Scientist: The target is a bacterial Arm DNA-binding domain-containing protein, possibly just one domain of it: MPKRTVPLTDIQVRNIKPQQKEIKLFDGGGLFLLVTPAGGKLWRLKYRFDGKDKKLSFGAYPEISLLAARQKRDEARA

The starting binder is a nanobody of 126 residues: QVQLVESGGGLVQAGDSLRLSCAASGRTSDIYTMAWFRQAPGKEREFVAAIRWSSGTTYYADSVRGRFTISKDNAKNTVNLRMNSLKSEDTAIYYCAANNVRYESDEIPEQLFEYWGQGTQVTVSS

A model of the two together, with the target as the first chain:
Amino acid sequence: MPKRTVPLTDIQVRNIKPQQKEIKLFDGGGLFLLVTPAGGKLWRLKYRFDGKDKKLSFGAYPEISLLAARQKRDEARA
Amino acid sequence: QVQLVESGGGLVQAGDSLRLSCAASGRTSDIYTMAWFRQAPGKEREFVAAIRWSSGTTYYADSVRGRFTISKDNAKNTVNLRMNSLKSEDTAIYYCAANNVRYESDEIPEQLFEYWGQGTQVTVSS
């Protein structure tokens, strides 16, 4: 079977600290957490539409939990 | 679920070469990046080198670029660090680390690394 992206854990999302440049952490299915240098943790969904890459924003951690972000991903992909 | 065991440390003279190895066991199919970090006495642990497991892309700290080479052996789930032209400043405990989270970043922060070895001492005398 092909290797899948290993899902994030709540501990990983909670504990990741900002760096000098942004970091993207991938949960799978196009969902990622964007960690900005200013300390923001923003949920984004990367997807393809009409041959182009697109991104949706689902809000910020911790207001939007990992579970909630996954639900938004699944709804958007349906 | 990943265990890392370093080997190859020791006492050497300045200018010498040394090769460190890190053997990974357990759920190694999930490894995304393997890396070496080091910690000198009284200092914070710092990044040394990393290799992206699937692509083989390598990353080096500026202090070691051109002197150290990281490589991997997929069949043995082993990462090696060949250290040439060693300096007294390279004296430290060297840690092997691994992470399974897929990420995009220009930096290799230690907080992304979930699994750590016990460390191996490298001492460079002048």

Where do the two meet?

Colleague: The site takes in a target strand from I23 to F26, helix residues Q12 and N15, and loop residues including V6, L8, I16, K17 and K21. The binder's CDR3 runs along that strand, with R102 and E104 making backbone hydrogen bonds to target F26 and K24. CDR1 lies near the target's N-terminus. Numbering is sequential along each chain, with no antibody scheme. All the structures and binding changes here are computed, and none is confirmed by measurement.

Scientist: Does S54R, in CDR2, strengthen the binder's hold on the target?

Colleague: No, predicted binding stays roughly where it is. The serine has no lasting contact with the target, and the longer arginine only grazes target K3. The starting design remains the running best.

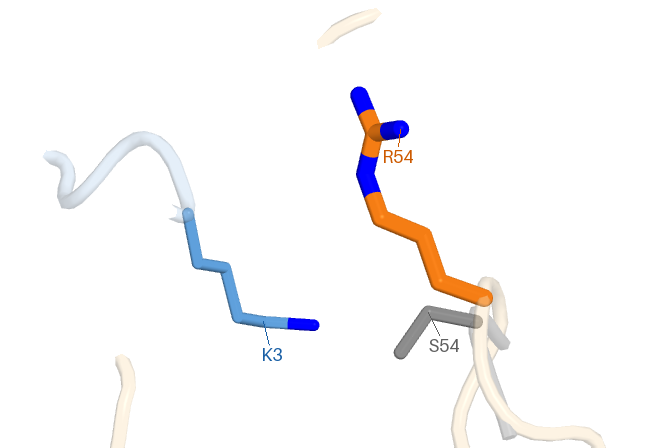
S54R near target K3, with the old side chain gray, the new one orange and target residues blue. The close-ups each come from a single predicted structure, whose polar contacts are dashed; some don't hold up in repeat predictions, and the text doesn't count them.

Scientist: Is V101T, in CDR3, something I'd regret ordering?

Colleague: No, it improves predicted binding. Valine rests against target L8, whereas threonine, similar in size but carrying a hydroxyl, hydrogen bonds to target Q12. That bond may explain the gain. Target R4 also picks up a salt bridge with binder D30, though it comes close to the like charge of binder R27. V101T is carried forward.

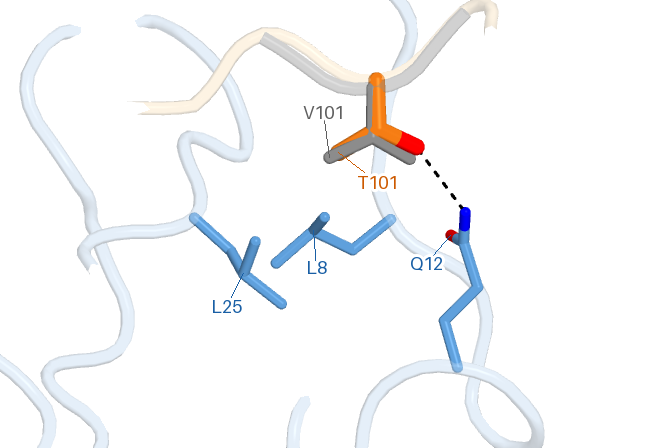
V101T with target L8, Q12 and L25.

Scientist: Would N100T and D106Y together, both in CDR3, hurt how this binder sticks?

Colleague: No, they are predicted to help. T100 has a lighter touch on target V6 than the asparagine does. Y106 gives up aspartate's salt bridge with target K21 but still lies against it, and an aromatic ring can suit the hydrocarbon stretch of a lysine. Both charge contacts with target R4 go, as does binder P109's contact with target Q19. Neither edit can take the credit alone, and both join the running best.

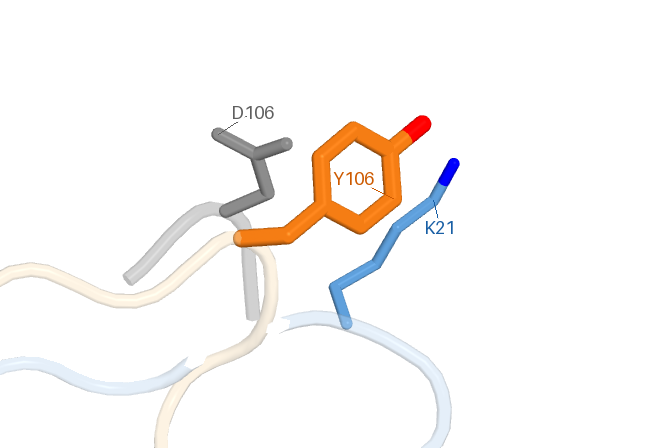
D106Y beside target K21.

Scientist: On this new background, does S54R reduce binding?

Colleague: No, predicted binding holds. Neither serine nor arginine keeps up any contact with the target, so this CDR2 position seems to lie outside the working interface. The serine stays.

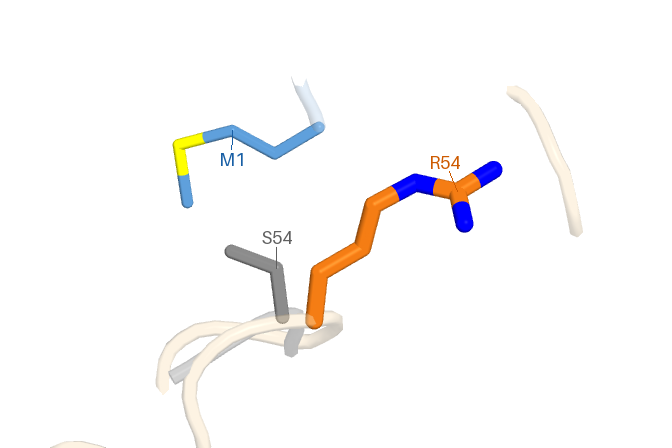
S54R with target M1.

Scientist: Would the R102K design outcompete the running best?

Colleague: Plausibly not; they look evenly matched in the predictions. Either residue lies against target F26 and pairs with it backbone to backbone. That bond needs no particular side chain, and lysine is long and flexible like arginine, which probably explains the tie. R102 stays.

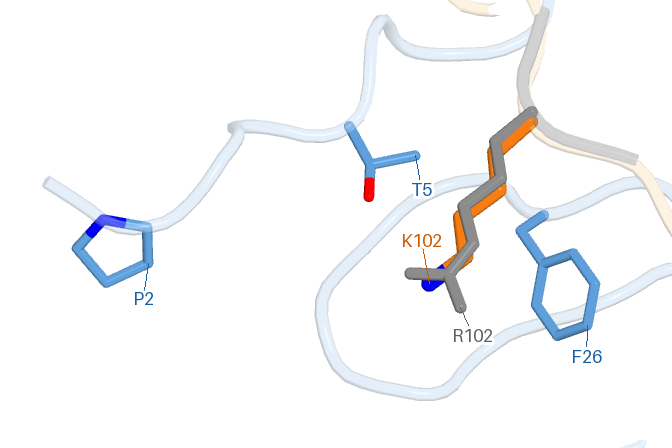
R102K with target P2, T5 and F26.

Scientist: Assume D30F in CDR1 and E104M in CDR3 are introduced. Is binding predicted to drop?

Colleague: No, it's predicted to stay level. F30 sits on target V6 as the aspartate does. M104 loses the salt bridge to target K24 but keeps the backbone bond and the packing against target K24 and F26.

Elsewhere, binder T100 and T101 settle onto target V6, and T101 onto target L8 too. Binder Q111 loses its bond to target K17, and binder L112 leaves target L25. Gains and losses may cancel, and neither edit is kept.

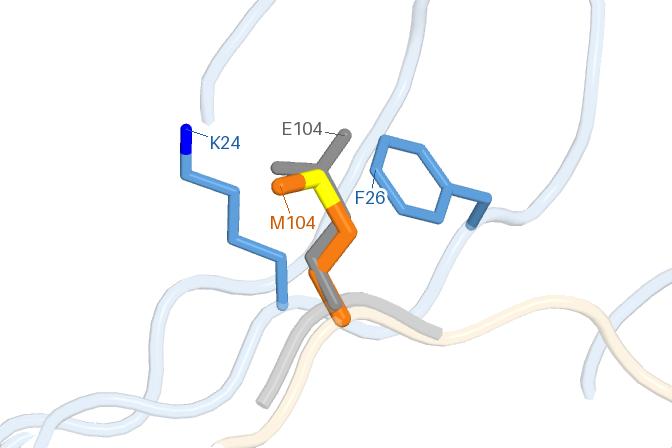
E104M against target K24 and F26.

Scientist: Does E104D strengthen the hold?

Colleague: No, predicted binding gets far weaker. Aspartate keeps the charge, the backbone bond and the packing, but it is one carbon shorter and makes no salt bridge with target K24. Binder L112 also comes off target I16 and L25, while binder E107 and P109 gain contacts with target Q20 and Q19. Negative charge without the reach is apparently not enough, so E104 stays.

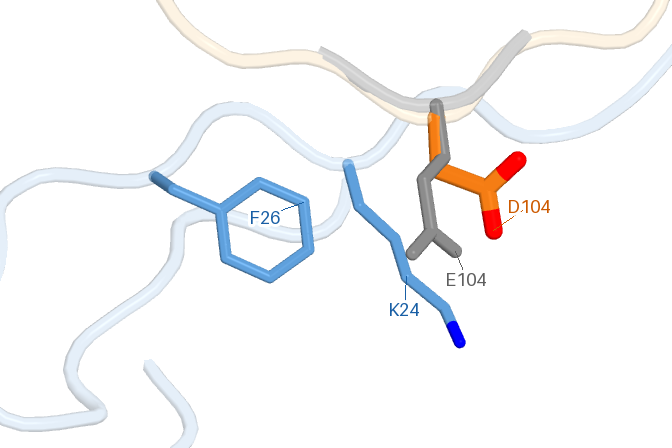
E104D with target K24 and F26.

Scientist: Would I regret ordering Y103F with Q111Y, both in CDR3?

Colleague: Probably; predicted binding gets much worse. Residue 103 only brushes target K24, L25 and F26, with or without its hydroxyl. Y111 keeps glutamine's contact with target I16 and its bond to the backbone of target K17, but no longer packs against that lysine. Binder E104 loses its salt bridge as well, and new contacts with target V6 and Q19 don't compensate. The bulky ring at 111 may shift the loop, though the edits aren't separated. Both are dropped.

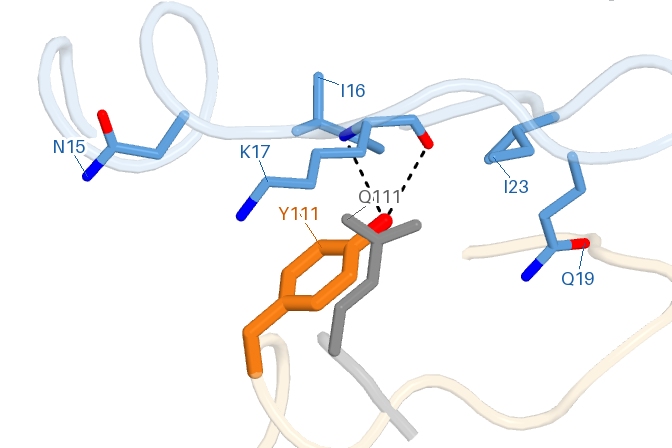
Q111Y among target N15, I16, K17, Q19 and I23.

Scientist: Would E104R hurt how the binder sticks?

Colleague: Yes, it's predicted to hurt badly. Glutamate pairs with the positive charge of target K24, and arginine would put another positive charge there. Repulsion is a reasonable inference, but this design has no reliable bound structure from which to read contacts. The running best stands.

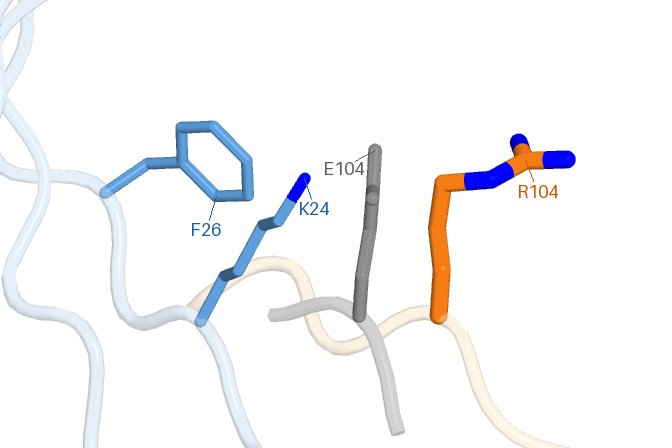
E104R laid onto the earlier design's pose, with target K24 and F26.

Scientist: Does D30E reduce binding?

Colleague: No, computed binding holds. Both acids rest on target V6, and binder T100 gains contact with that valine too. The extra carbon seems to offer little at this CDR1 position, so D30 stays.

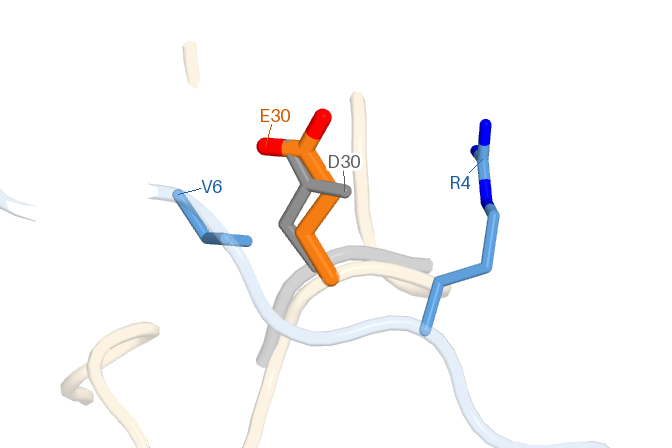
D30E near target R4 and V6.

Scientist: Would the E104A design outcompete the running best?

Colleague: No, it would be expected to lose. Alanine retains the backbone bond and some packing on target K24 and F26, but cannot form the salt bridge. Binder L112 leaves target L25, while binder E107 and P109 pick up target Q20 and Q19, much as with aspartate. Short side chains seem to serve poorly here, and the edit is dropped.

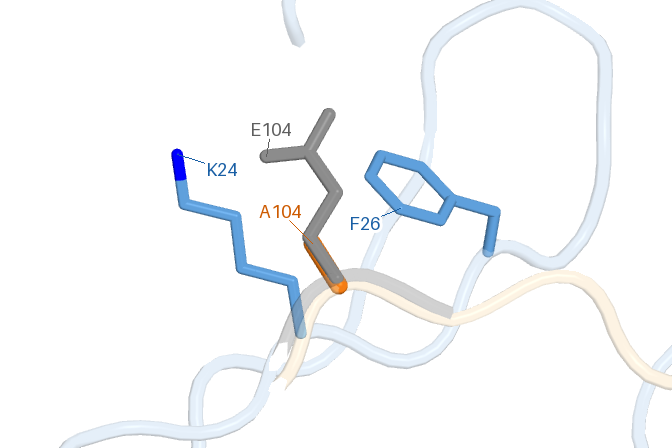
E104A with target K24 and F26.

Scientist: Assume Q111D and E114D go into CDR3. Is binding predicted to drop?

Colleague: Yes, it's predicted to drop steeply, and the binder's placement becomes uncertain. In the running best, Q111 lies against target I16 and K17 and bonds to the latter's backbone, while E114 hydrogen bonds to target Q12. Both edits shorten a side chain, and aspartate lacks glutamine's hydrogen bond donor. Either could be responsible, and neither is kept.

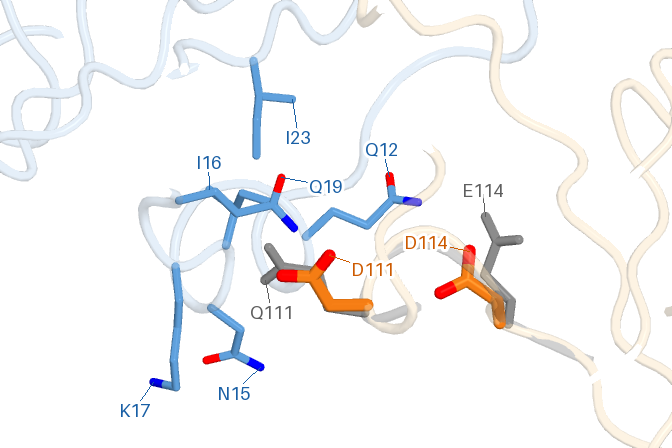
Q111D and E114D laid onto the earlier design's pose, with target residues including Q12, I16 and K17.

Scientist: Does Y106F with L112A, again in CDR3, strengthen the hold?

Colleague: No, predicted binding is far weaker, with no dependable bound arrangement. In the running best, Y106 lies on target K21, and L112 covers the hydrophobic target residues I16 and L25. Alanine would remove much of that cover, but the missing tyrosine hydroxyl could matter too. Both edits are left behind.

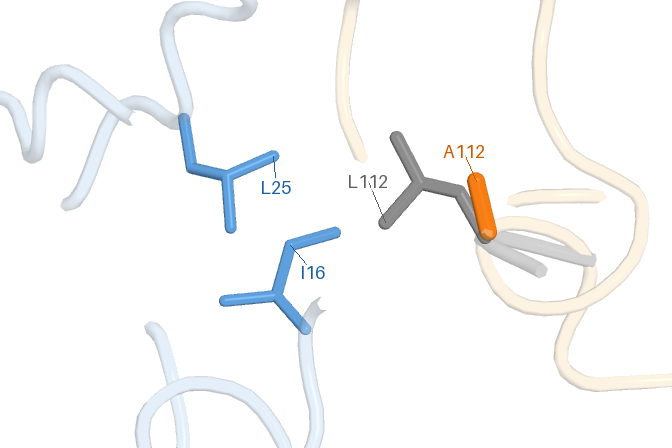
L112A laid onto the earlier design's pose, with target I16 and L25.

Scientist: Is E104I with Q111W an order I'd regret?

Colleague: Probably; computed binding is much worse, and no trustworthy complex emerges. Branched, uncharged isoleucine cannot replace the salt bridge to target K24, and tryptophan may be too bulky for glutamine's place beside target I16 and K17. The damage can't be assigned to either alone. The running best is unchanged.

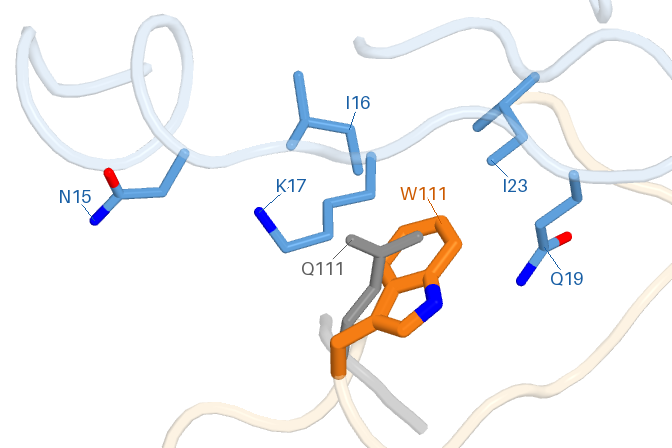
Q111W laid onto the earlier design's pose, with target N15, I16, K17, Q19 and I23.

Scientist: Would S29T, in CDR1, hurt binding?

Colleague: No, no real effect is predicted. In the running best the serine has no persistent target contact, and threonine only skims target P2. The added methyl seems to have little to do, so S29 stays.

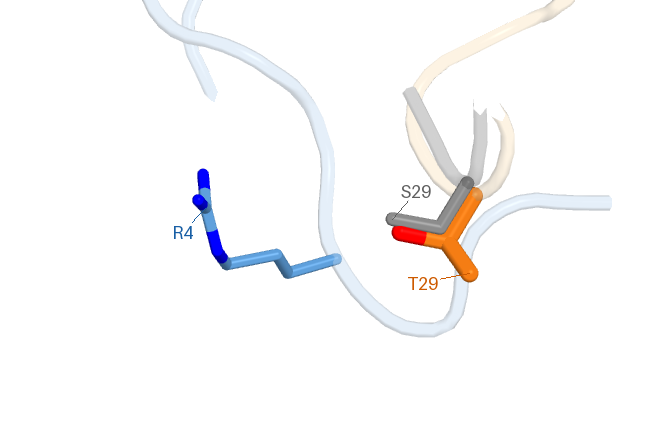
S29T with target R4.

Scientist: Does T101F reduce binding?

Colleague: No, it increases predicted binding. Threonine's hydrogen bond to target Q12 goes, but the phenyl ring packs against target L8, Q12 and L25, spanning loop, helix and strand. Binder T100 and P109 gain contacts with target V6 and Q19, although binder L112 comes off target I16 and L25. Covering this largely hydrophobic patch plausibly outweighs those losses. T101F joins the running best.

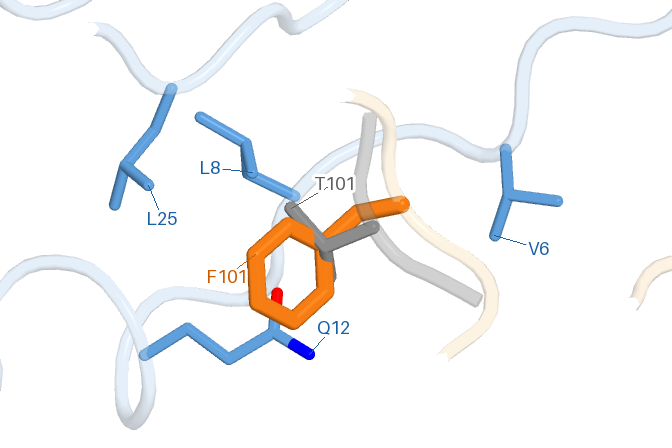
T101F among target V6, L8, Q12 and L25.

Scientist: Would a design with S29L and R102P outcompete that one?

Colleague: No, it's predicted to lose. Residue 29 stays clear of any steady contact. P102 keeps the packing and a backbone bond with target F26, and adds target T5. Binder E107 gains contacts along target Q19 to K21, but binder Q111 loses its bond to target K17. Proline restricts the backbone and has no amide hydrogen, which may suit strand pairing poorly, though the contacts don't clearly explain the loss. Neither edit is kept.

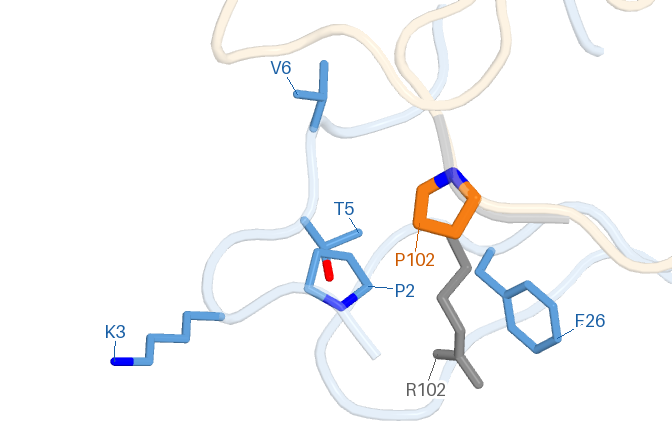
R102P with target P2, K3, T5, V6 and F26.

Scientist: Assume P109Y is introduced in CDR3. Is binding predicted to drop?

Colleague: No, it's predicted to stay level. Tyrosine keeps proline's contact with target Q19 and also reaches target I23. The added contact brings no evident benefit, so P109 stays.

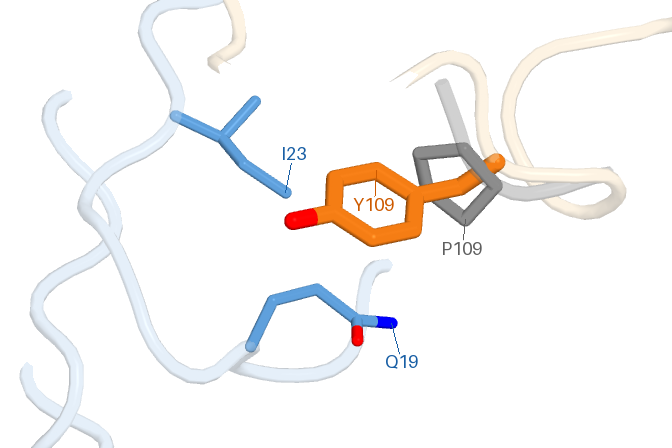
P109Y beside target Q19 and I23.

Scientist: Does T100F strengthen the hold?

Colleague: No, modelled binding stays about the same. Both side chains rest on target V6, so the ring finds no new partner. Binder E107 gains packing on target Q19 and Q20, and binder E114 on target Q12, while binder Q111 loses its bond to target K17. These shifts may offset each other, and T100 stays.

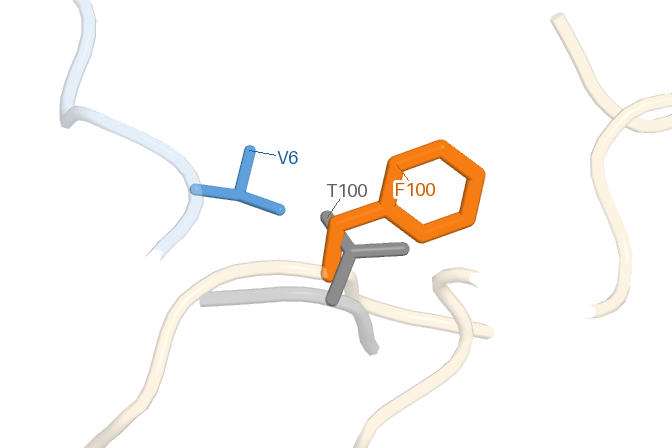
T100F against target V6.

Scientist: Which design comes out best overall?

Colleague: The one carrying N100T, V101F and D106Y relative to the start. It is predicted to bind far better than the starting nanobody, and its interface is modelled with confidence. Its sequence is: QVQLVESGGGLVQAGDSLRLSCAASGRTSDIYTMAWFRQAPGKEREFVAAIRWSSGTTYYADSVRGRFTISKDNAKNTVNLRMNSLKSEDTAIYYCAANTFRYESYEIPEQLFEYWGQGTQVTVSS

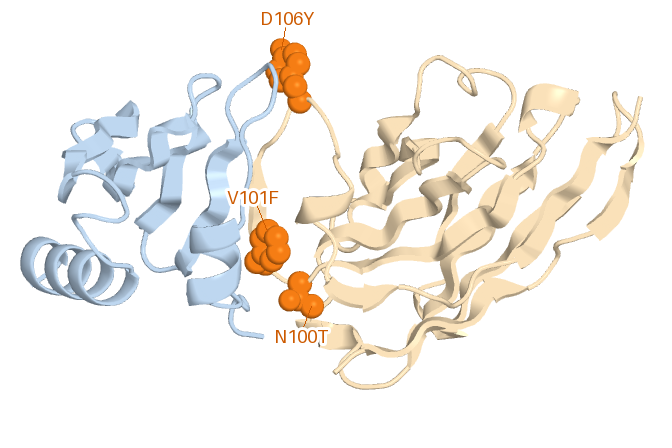
The whole final complex, with the target pale blue, the binder pale orange and side chains that differ from the start as orange spheres.

Scientist: So what does this target want from a binder?

Colleague: The predictions favor a CDR3 whose backbone pairs with target K24 and F26 through binder positions 104 and 102. At 101 they favor a side chain that engages target Q12, best of all a phenylalanine that also covers target L8 and L25. At 102, arginine or lysine serves. At 104 they favor glutamate, long enough to bridge to target K24. Methionine is tolerated alongside D30F, so length may matter as well as charge.

They also favor tyrosine at 106 against target K21 together with threonine at 100, a gain seen only as a pair. Binder Q111, L112 and E114 look worth keeping, though that evidence comes from paired edits too. The single edits at binder 29, 30, 54, 100 and 109 change little.

The predictions argue against short or positively charged side chains at 104 and, less certainly, against aromatic rings or aspartate at 111, alanine at 112 and proline at 102.